How does a small helical protein grip a surface made largely of loops? This site, on a YruB-family glutaredoxin-like protein from the Patescibacteria group, mixes greasy methionines and a phenylalanine with polar backbone groups, so a partner has to cover the former without stranding the latter away from water. Every structure and binding outcome described here is computed, not measured.

The target sequence: MAMNIKMYSTPFCKYCKLAKEIFNKKNLSFEEIDITQNQKLMEEMLKKSNEMTVPVFDINGQILVGFNRTKLEEALVKVA

The starting minibinder, 67 residues long: SLYIIALVYLIAKQVGGDREELIRQLEEIAKRQPGRDARFLYRVARRLRRGEVSVEELIREFEEALQ

This is the structural model for those sequences.
Amino acid sequence: MAMNIKMYSTPFCKYCKLAKEIFNKKNLSFEEIDITQNQKLMEEMLKKSNEMTVPVFDINGQILVGFNRTKLEEALVKVA
Amino acid sequence: SLYIIALVYLIAKQVGGDREELIRQLEEIAKRQPGRDARFLYRVARRLRRGEVSVEELIREFEEALQ
Repeated sequence: MAMNIKMYSTPFCKYCKLAKEIFNKKNLSFEEIDITQNQKLMEEMLKKSNEMTVPVFDINGQILVGFNRTKLEEALVKVA
Repeated sequence: SLYIIALVYLIAKQVGGDREELIRQLEEIAKRQPGRDARFLYRVARRLRRGEVSVEELIREFEEALQ
């Protein structure tokens, strides 16, 4: 099963940049969803997270709110 | 709009009190917004630049608005 990674972000988010570096180093494809583009994207994030924060990750349906390297890497191992 | 207020709140929390960085990011977003939202963002940036509000005060104001 292919890994489906979505990251809700803003262009200026430092922890979002750290997460992208992790994905790139592991050669993982991901979809970056910039919530500054329109309201529907922010609403989509909020339905998943219930929190006004970025990053928010959706990794094959597992929702991670905020950046925690250990939890992110654990989620990536489960689907790799 | 409530969406723009939410964006300012989210960015303000991420800049960790860095007023100049918040101003820069708000103005970059304003370039992509329709007139009313752009004017609101520029107004917030002006308040920050003139010292009329701090990053912390903005966070509290906008947190209340999102309640």

Each mutant is built on and compared with the best design so far, the incumbent.

Does R32F, in the binder's second helix, damage binding? Prediction: it doesn't; binding holds about steady. The arginine hydrogen-bonds to target T36, while phenylalanine finds no lasting partner. Binder Y3 also loses its bond to the backbone of target N38. Neither bond seems essential, but the starting design remains the incumbent.

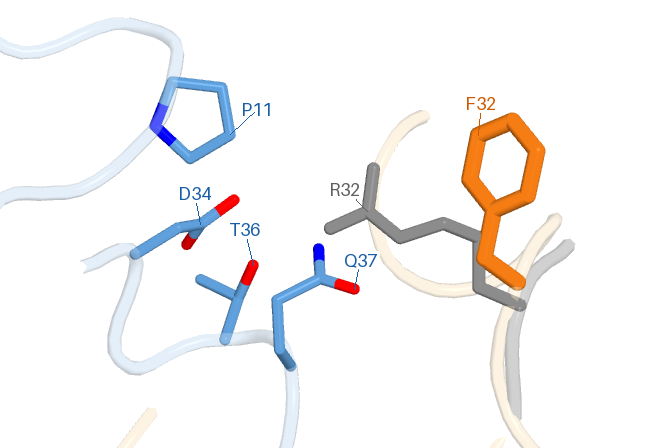
R32F near target P11, D34, T36 and Q37, with the old side chain in gray, the new one in orange and target residues in blue. Only one of the repeated predictions is pictured each time, with dashes for its possible hydrogen bonds; a bond that most other predictions lack is treated as absent in the text.

Suppose L7Q goes into the first helix. What happens to binding? Prediction: it probably weakens drastically. Leucine rests against target I35, T36 and M42, whereas the glutamine mutant cannot be placed reliably on the target. Burying an amide in this mostly nonpolar patch likely costs hydrogen bonds to water that nothing repays.

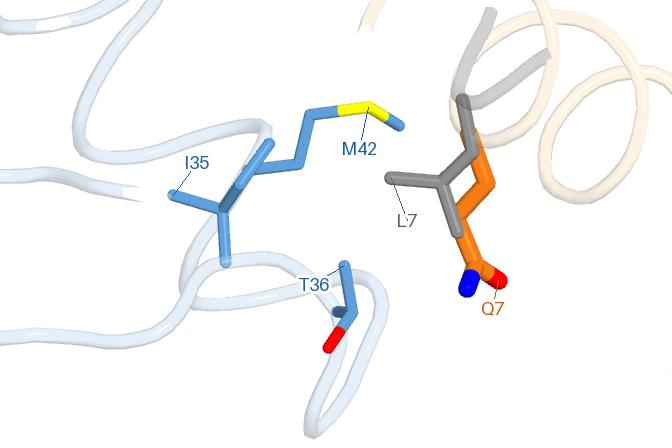
L7Q beside target I35, T36 and M42.

What does L10I, a turn further along, do to binding? Prediction: binding increases, and this mutant becomes the incumbent. Both side chains touch target M52, T53 and V54, but target M52 now also receives a backbone hydrogen bond from binder K13 and packing from binder L66. Isoleucine branches closer to the backbone, which may seat the helix better against this loop.

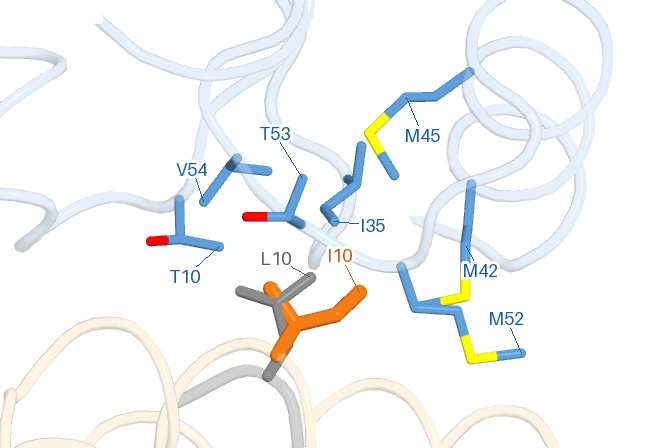
L10I among target residues including I35, M42, M52, T53 and V54.

If the first helix carries Q14W, does binding get stronger? Prediction: no, it weakens sharply. Glutamine touches target C13, and tryptophan reaches target F12 and K14 as well. However, binder K13 loses its bond to target M52, and binder E28 leaves target F12. The large ring may make its contacts at its neighbors' expense.

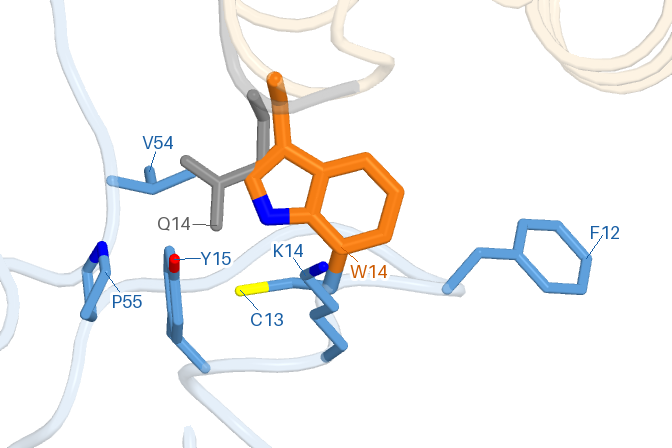
Q14W with target F12, C13, K14, Y15, V54 and P55.

Does the I10Y mutant bind more tightly than the incumbent? Prediction: no, far less tightly. Isoleucine's fit against target M52, T53 and V54 gives way to a complex with no dependable arrangement. A space that accepts leucine and isoleucine is probably too cramped for a ring tipped with a hydroxyl.

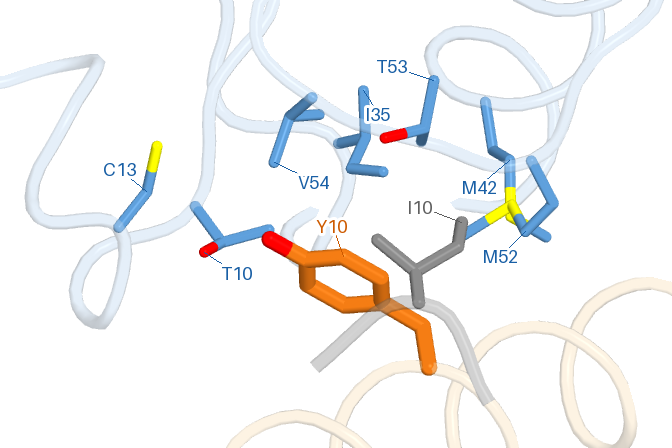
I10Y among target residues including M52, T53 and V54.

Does Y3N, near the start of the first helix, improve binding? Prediction: no, it makes binding much worse. Tyrosine hydrogen-bonds to the backbone of target I35, T36 and N38 while lying against N38, Q39 and M42. Asparagine still touches target Q39 and M42 and bonds to E43, but seems too short to reach that backbone. Binder I10, K13 and E28 each lose a contact too.

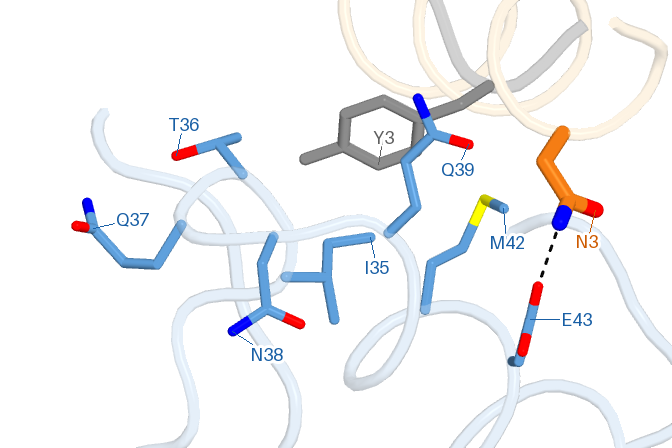
Y3N with target I35 through Q39, M42 and E43.

Is Q14F harmful to binding? Prediction: it is; binding suffers. Phenylalanine keeps glutamine's contact with target C13 and adds target K14 and Y15, so contacts alone don't explain the decline. With both aromatic replacements faring poorly, this position may prefer a slimmer, polar side chain.

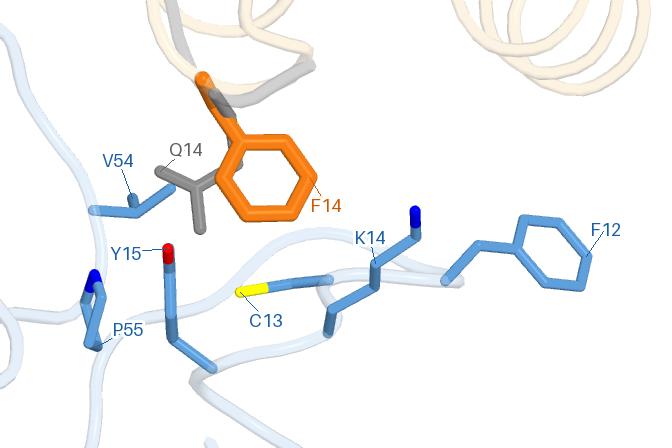
Q14F beside target residues including C13, K14 and Y15.

Suppose the second helix takes Q25N. How does binding respond? Prediction: probably with little change, so the incumbent stays. The shorter amide still touches target F12. Binder I11 and I29 join it on that ring as binder E28 leaves, and binder E21 forms a salt bridge with target K14, all without a clear net benefit.

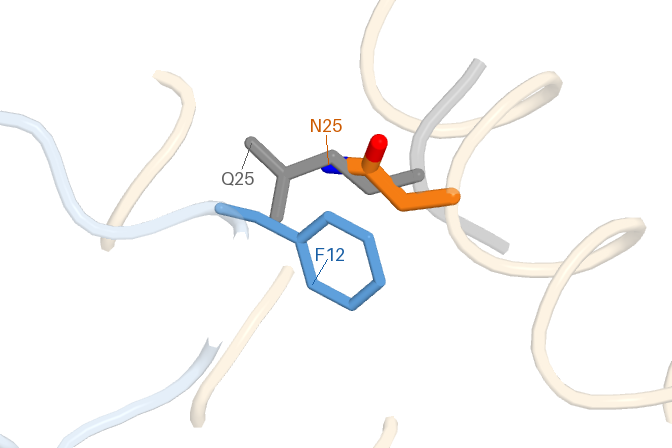
Q25N next to target F12.

What happens with Q25L instead? Prediction: binding decreases. Leucine looks like a natural partner for target F12 and touches it as glutamine does. Yet binder E28 loses that ring and binder I10 loses target T53, suggesting that the branched, greasy side chain shifts the wider fit.

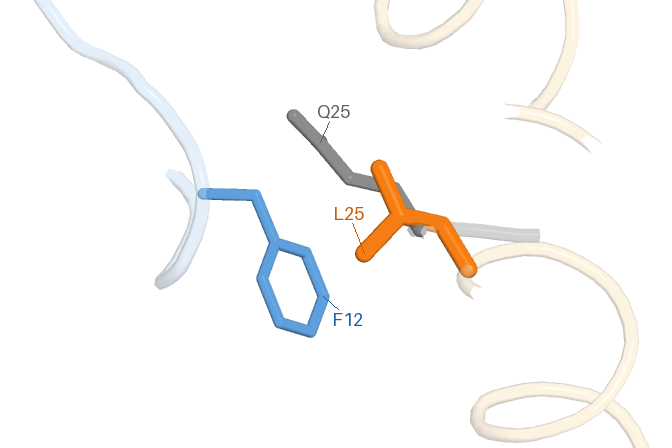
Q25L next to target F12.

If the first helix carries both I10H and I11Y, does binding strengthen? Prediction: no, it weakens greatly. Binder I10 lies against target M52, T53 and V54, while binder I11 only grazes target T10. With two polar rings in their place, no trustworthy binding geometry emerges. Crowding at position 10 would echo I10Y, but the blame cannot be divided between the replacements.

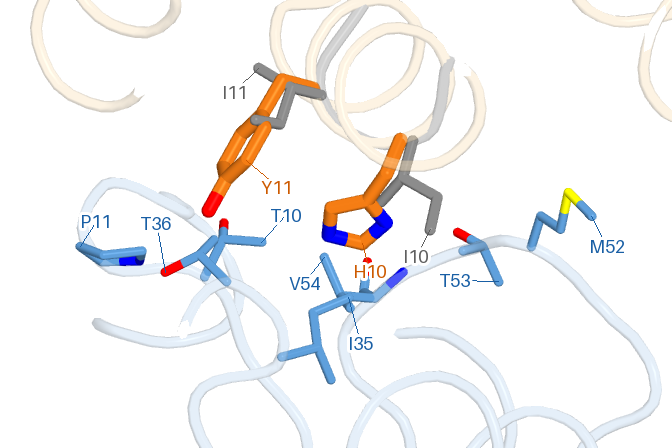
I10H and I11Y laid onto the earlier design's pose, with target residues including T10, M52, T53 and V54.

Does a mutant combining Q25D and R32S bind more tightly than the incumbent? Prediction: yes, more tightly, and both replacements carry forward. Aspartate stays against target F12, while serine gives up arginine's hydrogen bond to target T36. Binder I11 and I29 gain contact with target F12, and binder E21 pairs with target K14. Meanwhile, binder K13 loses its bond to target M52, and binder Q14 leaves target C13.

The same gains appear in the neutral Q25N mutant, so they don't fully explain the result, and neither replacement can take sole credit.

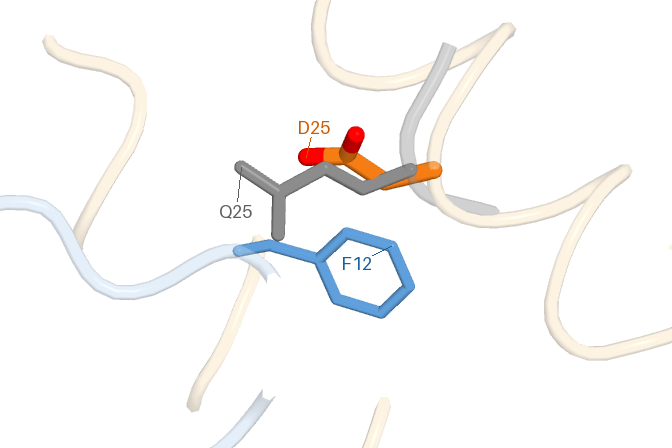
Q25D next to target F12.

Does Y3L improve binding? Prediction: no, it makes binding far worse. Leucine touches target Q39 and E43, but loses tyrosine's packing against target N38 and M42 and has no hydroxyl for the backbone of target I35 and T36. Taken with Y3N, this suggests that the position needs reach, a broad face and a hydrogen-bonding tip together.

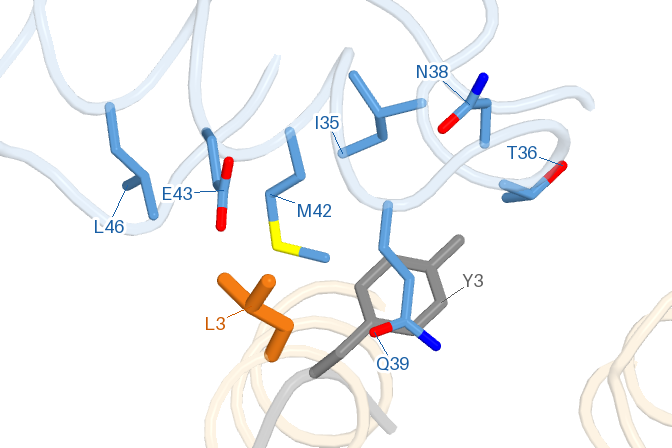
Y3L with target residues including I35, T36, Q39, M42 and E43.

Does D25M damage binding? Prediction: it does; binding suffers. Methionine touches target F12 as aspartate does, but binder I11 loses that ring and binder Q14 loses a hydrogen bond to the backbone of target V54. The longer side chain may nudge the target away from the first helix.

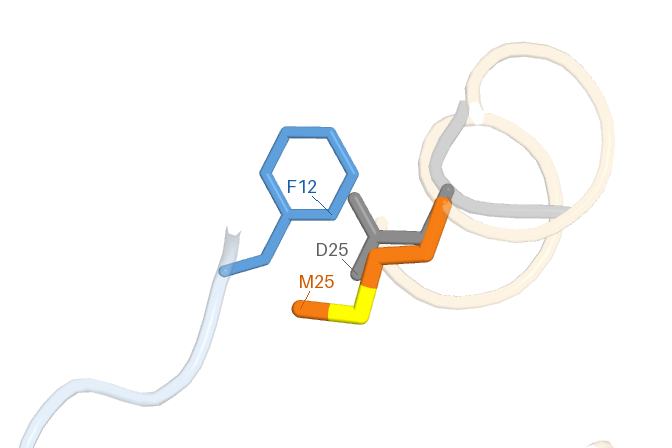
D25M next to target F12.

Suppose the replacement is D25H. What happens then? Prediction: binding probably weakens. Histidine keeps aspartate's contact with target F12 and no other contact changes, leaving the cause unclear. Its rigid ring may simply be too bulky here.

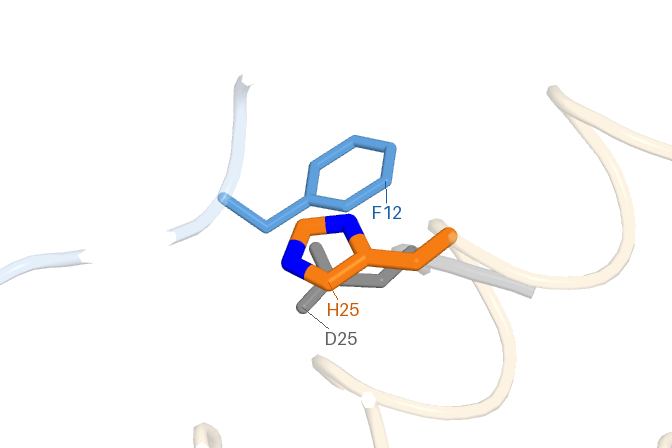
D25H next to target F12.

Back on the first helix, what does L7Y do to binding? Prediction: binding decreases steeply. Where leucine nestles against target I35, T36 and M42, tyrosine leaves the binder without a convincing placement. Since glutamine also fares badly, this patch appears selective for both size and nonpolar character.

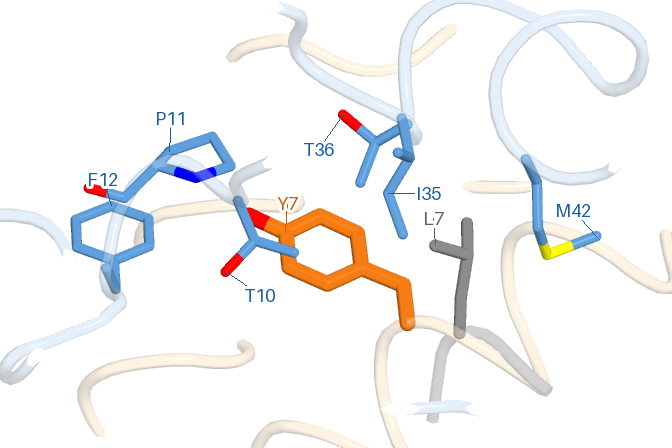
L7Y among target residues including F12, I35, T36 and M42.

If the binder carries D25A, does binding get stronger? Prediction: no, it stays about the same, and the incumbent keeps its aspartate. Alanine still touches target F12, and binder Q14 gains packing against target V54. A methyl group serves about as well as a carboxylate, so negative charge is probably unnecessary here.

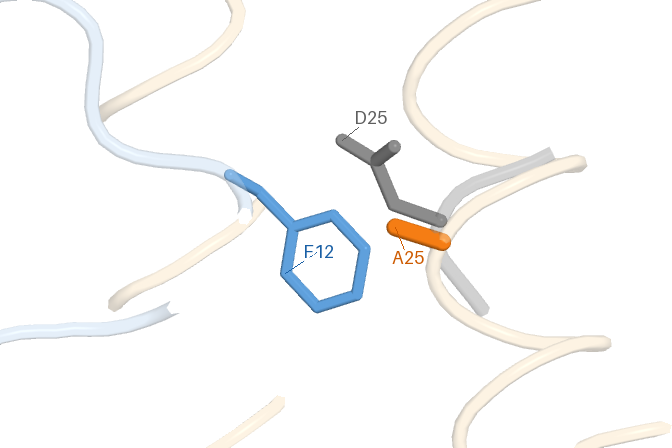
D25A next to target F12.

Does I29L, in the second helix, give tighter binding than the incumbent? Prediction: yes, far tighter, and the replacement is kept. Isoleucine touches only target F12, whereas leucine spans target F12 and T36. Moving the branch one carbon outward plausibly lets a side chain of the same size bridge two target loops.

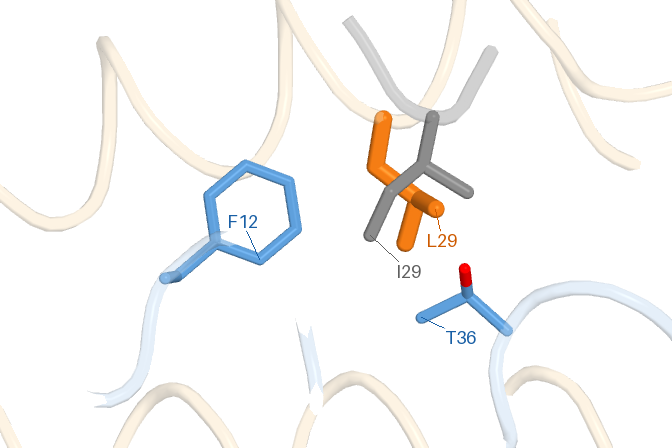
I29L with target F12 and T36.

The best design overall carries L10I, Q25D, I29L and R32S. Its modelled interface is confident, and it is predicted to bind far better than the starting design.

Its sequence: SLYIIALVYIIAKQVGGDREELIRDLEELAKSQPGRDARFLYRVARRLRRGEVSVEELIREFEEALQ

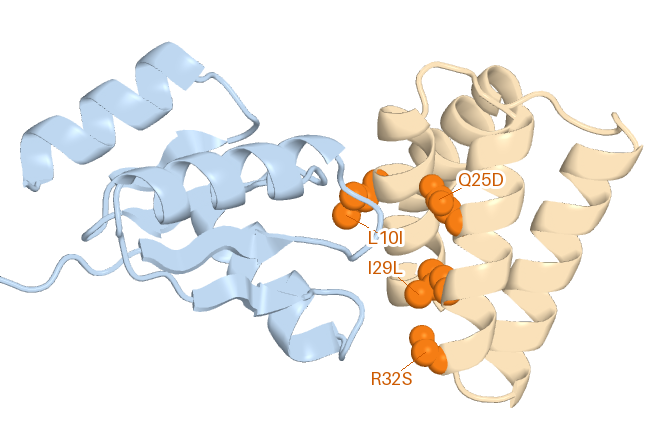
The whole final complex, with the target in pale blue, the binder in pale orange and side chains that differ from the start as orange spheres.

So what does this target want from a binder? Along the first helix, the predictions favor tyrosine at position 3, bonding to the backbone of target I35, T36 and N38. They favor leucine at 7, against target I35, T36 and M42, and isoleucine at 10, against target M52 through V54. Glutamine at 14, which bonds to the backbone of target V54 in the final model, is preferred over either aromatic tried.

On the second helix, they favor leucine at 29 to span target F12 and T36, with a compact residue such as aspartate or alanine at 25. Binder E21 supplies a modelled salt bridge to target K14, though its value is not tested alone, and position 32 seems to need no target contact.

The predictions argue against shortening binder Y3, putting glutamine or tyrosine at 7, placing rings at 10 or 14, and using leucine, methionine or histidine at 25. On this surface, they reward a well-shaped aliphatic side chain over added bulk.